The target is a DUF4440 domain-containing protein from Burkholderiaceae.

Target sequence: MTTGPDFFDLAHKLEDTRWQLLLNADANALTDLLSDDLQFVHSSGLKDDKTNYLDAVRAGTVIYRSANSRIETVVPLGDESFVASGALKMEATVRGTERSLHSLFMVVWRREQETWRLVAHQTTLLPA

Starting nanobody, numbered sequentially along its chain: QVQLQESGGGLVQAGGSLRLSCAASGRSLSVYNMGWFRQAPGTEREFVAAIRPLLGTTYYADSVKGRFTISIDKAKNTVYLQMNSLKPEDTAVYYCAAEDLLSGSGGYDYWGQGTQVTVSS

Folding the sequences together gives this model.
Amino acid sequence: MTTGPDFFDLAHKLEDTRWQLLLNADANALTDLLSDDLQFVHSSGLKDDKTNYLDAVRAGTVIYRSANSRIETVVPLGDESFVASGALKMEATVRGTERSLHSLFMVVWRREQETWRLVAHQTTLLPA
Amino acid sequence: QVQLQESGGGLVQAGGSLRLSCAASGRSLSVYNMGWFRQAPGTEREFVAAIRPLLGTTYYADSVKGRFTISIDKAKNTVYLQMNSLKPEDTAVYYCAAEDLLSGSGGYDYWGQGTQVTVSS
């Protein structure tokens, strides 16, 4: 008998919220959503912690213009965390260069007290 | 945790206008869906209006559509309800409420104390 949350619906809500904050460049609200333990791995291999990632958003070093994220799999890790994976099509400007990216993604979310926060993010570029 | 404080209620003549404010503290409104509800004595609390701050999408109960406008000032972390063409049946205590998008609860979890609106004929 399952009594835990519907992780698929939860993952959709959290990822949609995250992308809407990124598309609005709302770094202050992103601070609430990102774990202090954040490991953010970009398709380039660059790895940011929470501070570095937020600094990039605040400075306009990365600007997200559109994103279409499709969650395909959600794997609960107990009641307080999950791994979600799927596909992402994204338009961004990175250090002034326009990028159009099609990637697979994997994210880890964890409930920290009463707030779900993003703990890990990684993307792998798909061939054109 | 967000704390919500309503203000702007009072006594007004039918046909008049009022603007309610809901000041939020503790967290940015961007991680909440915000709503206004009202309750007259002897009735159940009813939905009035809602706004999704990130999208700007607004929703209204049929009884207030065209007369009330919900809006947000993100810099002041404040939600407003502009009430025009007020009728005696709008008399109620008005509550500001918040749904936390990061909690996973799915419902309005935070409520203000309410502000009284009285519309005289």

All structures and outcomes described here are computed predictions, and none has been measured in an experiment.

Q: What does glutamate in place of the binder's Ser30 do?

A: Predicted binding is greatly reduced. Ser30, in CDR1, hydrogen-bonds to Asp26 in a target loop, whereas the variant cannot be placed reliably. Repulsion between neighboring carboxylates is a plausible cause. The starting design remains the template, the best design so far and the basis for the next swap.

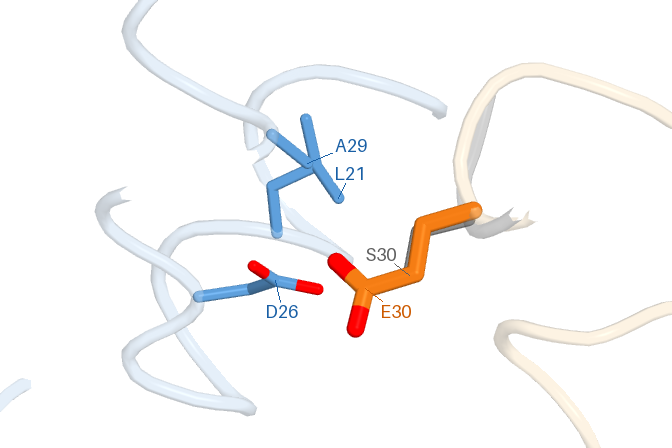
Glutamate (orange) in place of Ser30 (gray), overlaid on the template's pose near target Leu21, Asp26 and Ala29 (blue). These views use one predicted model apiece and draw its polar contacts as dashes; the description keeps to bonds found in a majority of the models.

Q: How does tyrosine in place of Leu102, in CDR3, fare?

A: It is far inferior by the score. Leu102 nestles against target Asp32, Leu33 and Thr115, and its backbone hydrogen-bonds to that of Trp116. No dependable pose emerges with tyrosine, whose ring may fit this spot poorly.

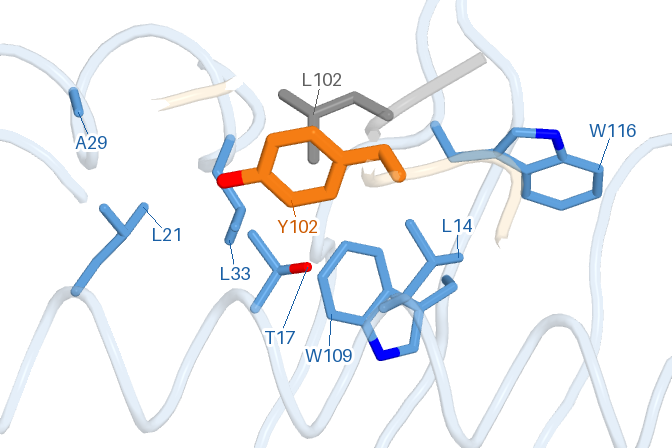
Tyrosine in place of Leu102, overlaid on the template's pose near target Leu14, Leu33 and Trp116.

Q: What follows from isoleucine in place of Val31 and tyrosine in place of Ser103?

A: Predicted binding is sharply reduced. Val31 only grazes target Leu21 and Ala29, as Ser103 does target Arg111, Glu114 and Trp116. The variant's position is uncertain. Added bulk could crowd the interface, but neither swap is tested alone.

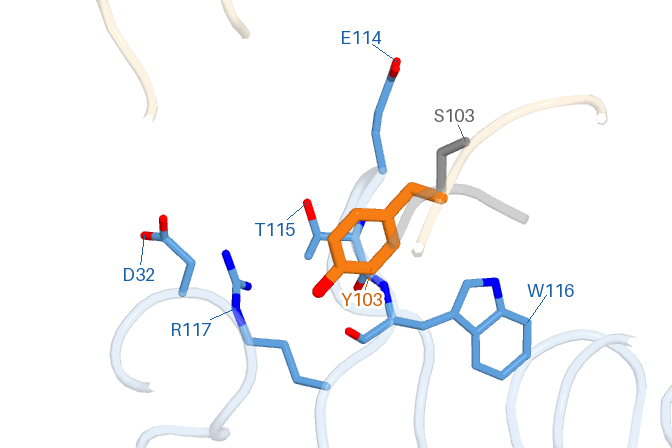
Tyrosine in place of Ser103, overlaid on the template's pose near target Glu114, Thr115 and Trp116.

Q: What about phenylalanine in place of Leu54 with isoleucine in place of Ser103?

A: By the score, this pair is far inferior. Leu54, in CDR2, rests on Gln20 and Leu21 of a target helix, while the variant has no trustworthy pose. Either the aromatic ring or the branched side chain at 103 might disturb the fit.

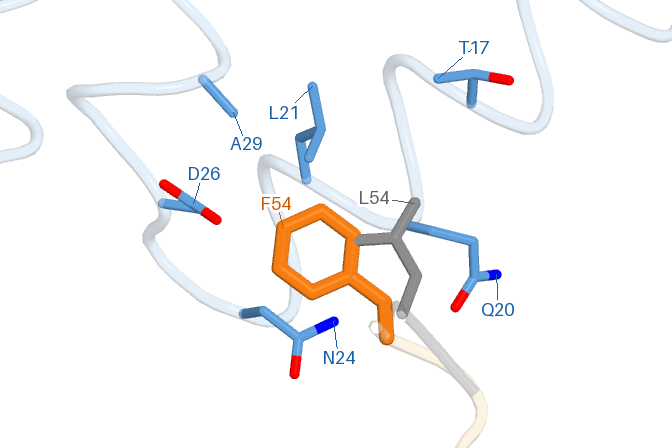
Phenylalanine in place of Leu54, overlaid on the template's pose near target Thr17, Gln20 and Leu21.

Q: How does the binder respond to glutamine in place of Ser30 and glycine in place of Ser103?

A: Its predicted binding is much reduced, and the new contacts cannot be assigned. Glutamine may be too long to reproduce serine's hydrogen bond to target Asp26, or glycine may loosen CDR3.

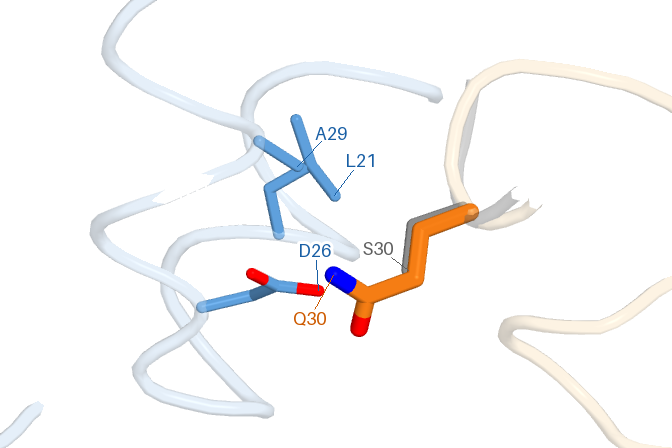
Glutamine in place of Ser30, overlaid on the template's pose near target Leu21, Asp26 and Ala29.

Q: What comes of asparagine in place of Ser28 and threonine in place of Leu102?

A: The result is inferior by the score. Ser28 only brushes target Ala29, so the well-packed Leu102 seems to have more to lose from a smaller, more polar replacement. With paired swaps and no reliable pose, that remains an inference.

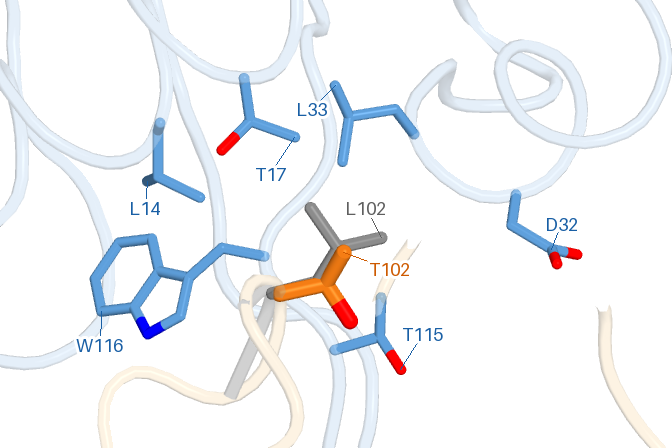
Threonine in place of Leu102, with target Asp32, Leu33, Thr115 and Trp116.

Q: What is the effect of aspartate in place of Gly104, in CDR3?

A: Predicted binding is improved. Glycine scarcely reaches target Leu10 and Trp116, but aspartate lies against both, as well as Pro5, and hydrogen-bonds to Trp116. Elsewhere, the binder's Glu99 loses its salt bridge to target Lys13, while Ser103 gains a backbone hydrogen bond to that lysine. The added contacts apparently outweigh the loss, and this design becomes the template.

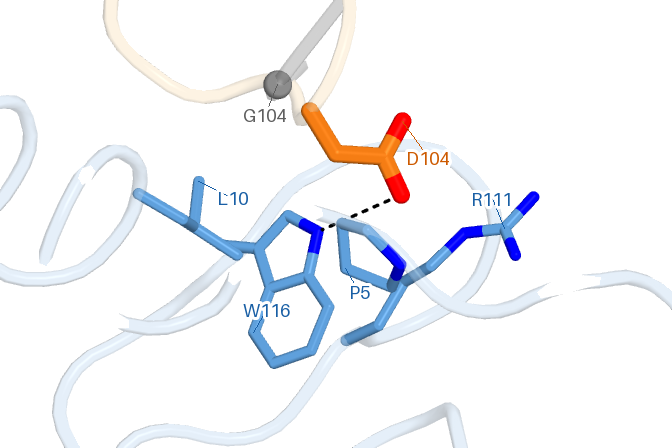
Aspartate in place of Gly104, with target Pro5, Leu10, Arg111 and Trp116.

Q: And proline in place of that Asp104?

A: Predicted binding is greatly reduced, so aspartate stays. The variant finds no convincing position on the target. Proline's side chain cannot hydrogen-bond to target Trp116, and its ring may also force CDR3 into a different shape.

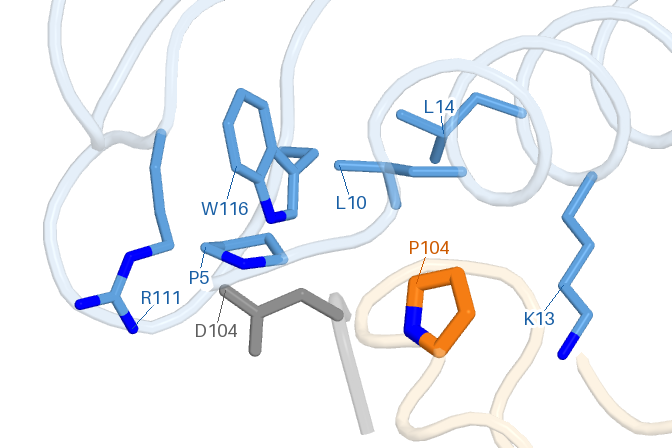
Proline in place of Asp104, with target Pro5, Leu10, Lys13 and Trp116.

Q: What happens with threonine in place of Val31 and lysine in place of Leu55?

A: The pair is superior by the score. Thr31 settles against target Ala29, which valine only skimmed. Lys55 trades leucine's faint contact with target Gln20 for a salt bridge to Asp16, an acid that suits its long, positive side chain.

In CDR1, Arg27 now leans on target Asp32 and hydrogen-bonds to Thr115, and Ser28 gains a backbone hydrogen bond to the same aspartate. The binder's Leu101 loses its packing against target Thr17. Neither swap can be credited alone, and both enter the template.

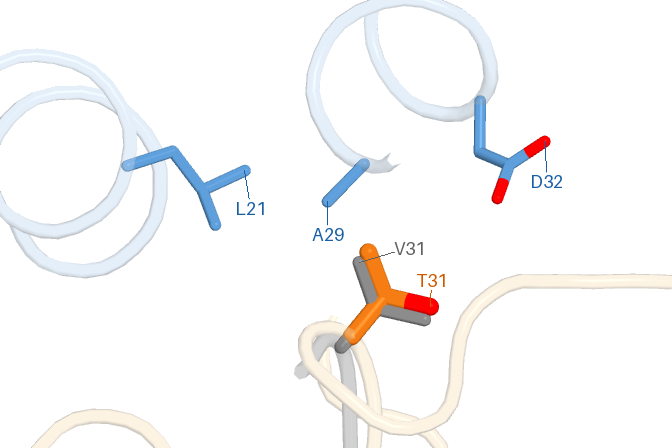
Threonine in place of Val31, with target Leu21, Ala29 and Asp32.

Q: How do glutamine in place of Leu54 and aspartate in place of Leu101 compare with the template?

A: They leave predicted binding far lower. Leu54 covers target Thr17, Gln20 and Leu21, while Leu101 lightly meets target Lys13, Leu14 and Thr17. The variant's placement is unresolved, but losing nonpolar side chains along this helix could explain the result.

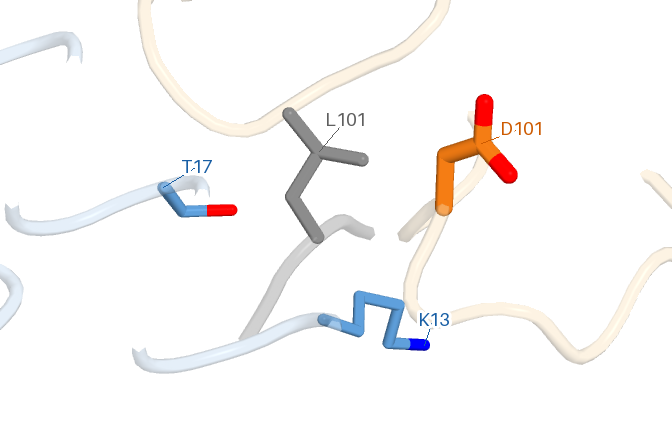
Aspartate in place of Leu101, overlaid on the template's pose near target Lys13 and Thr17.

Q: What do arginine in place of Ser105 and phenylalanine in place of Tyr108 do?

A: Together they improve predicted binding, and both CDR3 swaps join the template. Their own contacts do not explain why: Arg105, like serine, just grazes target Lys13, and neither ring at 108 holds a steady contact. Asp104's packing and hydrogen bond with target Trp116, seen when it was introduced, register anew, so the effect may be indirect.

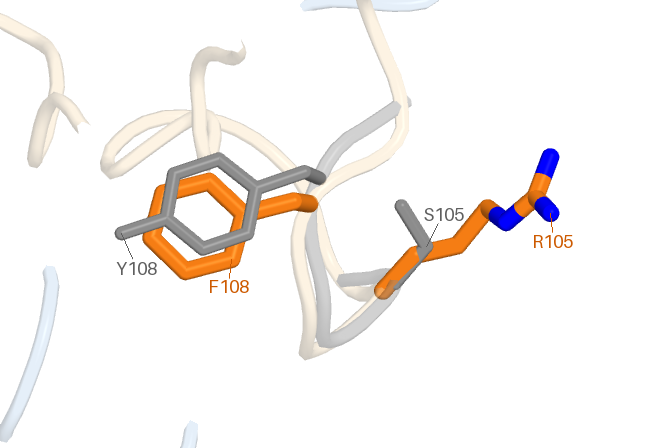
Arginine in place of Ser105 and phenylalanine in place of Tyr108, with no target residue near enough to draw.

Q: What results from aspartate in place of Asn33 and threonine in place of Pro53?

A: Predicted binding is essentially unchanged. Neither binder position, in CDR1 and CDR2 respectively, engages the target consistently before or after this step. The template is kept.

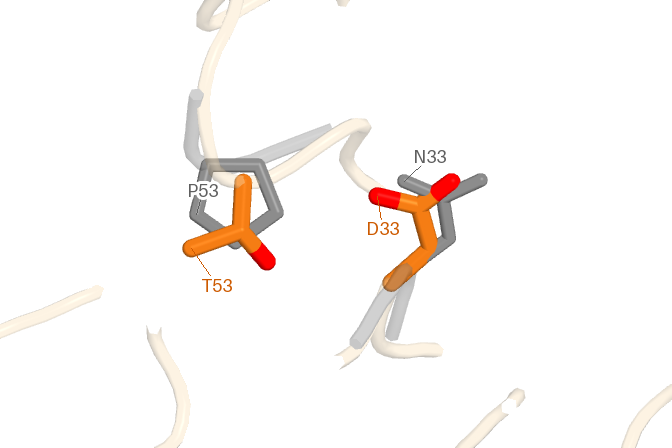
Aspartate in place of Asn33 and threonine in place of Pro53, with no target residue in drawing range.

Q: How does arginine in place of Ser30 fare alongside lysine in place of Leu54?

A: The combination is far inferior by the score. Arg30 replaces serine's hydrogen bond to target Asp26 with a salt bridge and also lies against Asn24. However, Lys54 keeps only target Gln20 from leucine's patch, giving up Thr17 and Leu21, and neighboring Lys55 loses its salt bridge to target Asp16. These losses probably outweigh the gains, so an attractive new charge pair needs to be judged with the rest of the interface.

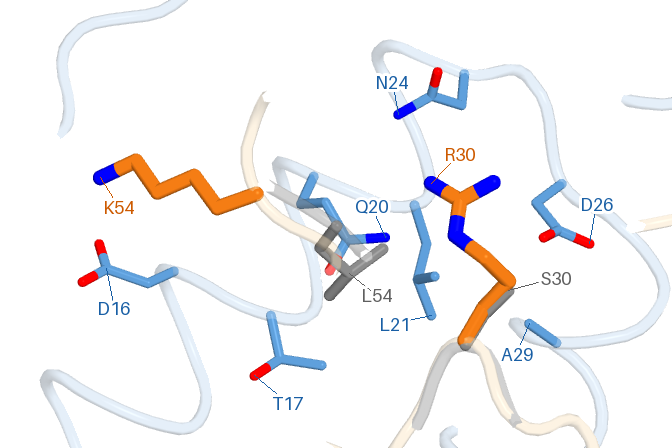
Arginine in place of Ser30 and lysine in place of Leu54, with target Asp16, Thr17, Gln20, Leu21, Asn24 and Asp26.

Q: What does threonine in place of Pro53 do by itself?

A: It is about level with the template by the score and is not adopted. Neither side chain makes lasting contact with the target, which likely explains the tolerance.

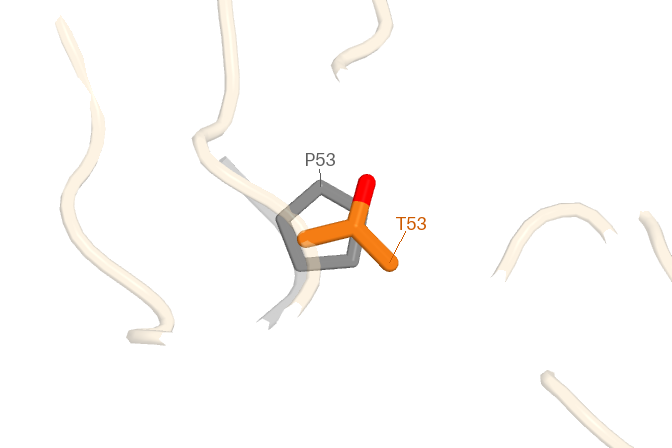
Threonine in place of Pro53, with no target residue close enough to show.

Q: What about arginine in place of Leu54 with isoleucine in place of Leu102?

A: Predicted binding is severely reduced. Both leucines sit snugly against the target in the template, and the variant yields no credible pose. Arginine brings charge to a partly nonpolar patch, while isoleucine branches nearer the backbone that bonds to target Trp116. Either could be responsible.

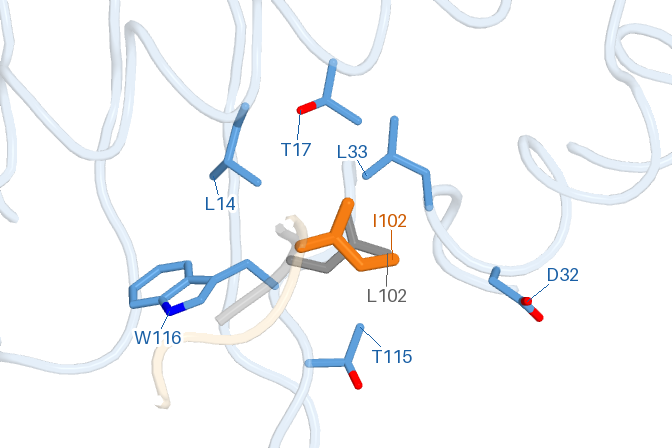
Isoleucine in place of Leu102, with target Asp32, Leu33, Thr115 and Trp116.

Q: What is the outcome with histidine in place of Asp109, in CDR3?

A: This step leaves predicted binding about the same, and the template stands. A negative charge is removed, but neither residue has a steady partner on the target.

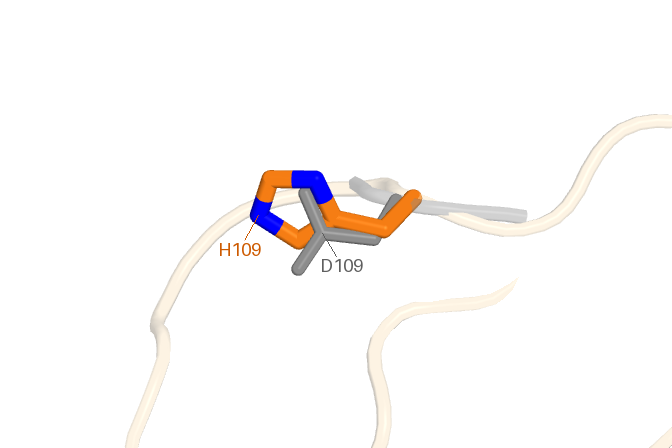
Histidine in place of Asp109, with no target residue near enough to draw.

Q: What follows from histidine in place of Arg27 and arginine in place of Ser28?

A: By the score, the variant is far inferior. In the template, Arg27 rests on target Asp32, while Ser28 sits against target Ala29 and makes a backbone hydrogen bond to Asp32. The new residues cannot be located with confidence. Histidine may lack arginine's reach, or a large side chain at 28 may push CDR1 away.

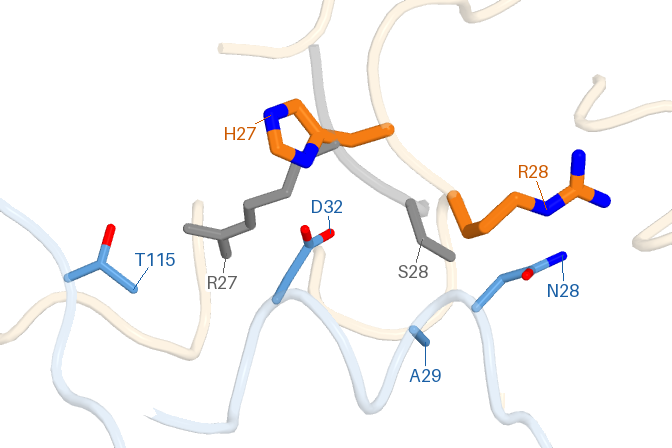
Histidine in place of Arg27 and arginine in place of Ser28, with target Asn28, Ala29, Asp32 and Thr115.

The best design overall is the last template: QVQLQESGGGLVQAGGSLRLSCAASGRSLSTYNMGWFRQAPGTEREFVAAIRPLKGTTYYADSVKGRFTISIDKAKNTVYLQMNSLKPEDTAVYYCAAEDLLSDRGGFDYWGQGTQVTVSS

It carries threonine in place of Val31, lysine in place of Leu55, aspartate in place of Gly104, arginine in place of Ser105 and phenylalanine in place of Tyr108. Its predicted binding is greatly improved over the start, and its interface is modelled with moderate confidence.

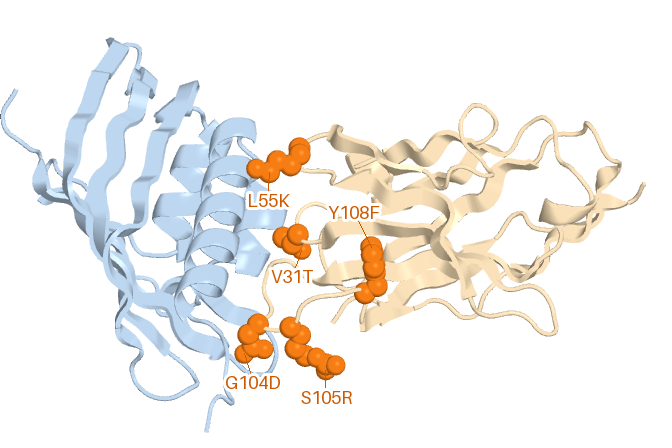
The final complex, with the target pale blue, the binder pale orange and side chains that differ from the start as orange spheres.

The predictions favor leucine at binder position 54, against target Thr17, Gln20 and Leu21, and at 102, against target Asp32, Leu33 and Thr115 with a backbone bond to Trp116. They favor aspartate at 104, the only swap to help in isolation, which reaches target Pro5, Leu10 and Trp116. Lysine at 55, facing target Asp16, is favored together with threonine at 31, while Arg105 and Phe108 help as a pair without a clear direct role. A small hydrogen-bonding serine at 30 suits target Asp26. The binder's Arg27 and Ser28 hold target Asp32, and Ser103 makes a backbone bond to target Lys13.

The predictions disfavor glutamate at 30, tyrosine at 102 and proline at 104. Every variant that replaces Arg27, Ser28, Ser30, Leu54, Leu101, Leu102 or Ser103 is inferior by the score, although most involve paired swaps that leave the blame uncertain. The swaps tried at 33, 53 and 109, which lack steady target contact, offer no predicted gain.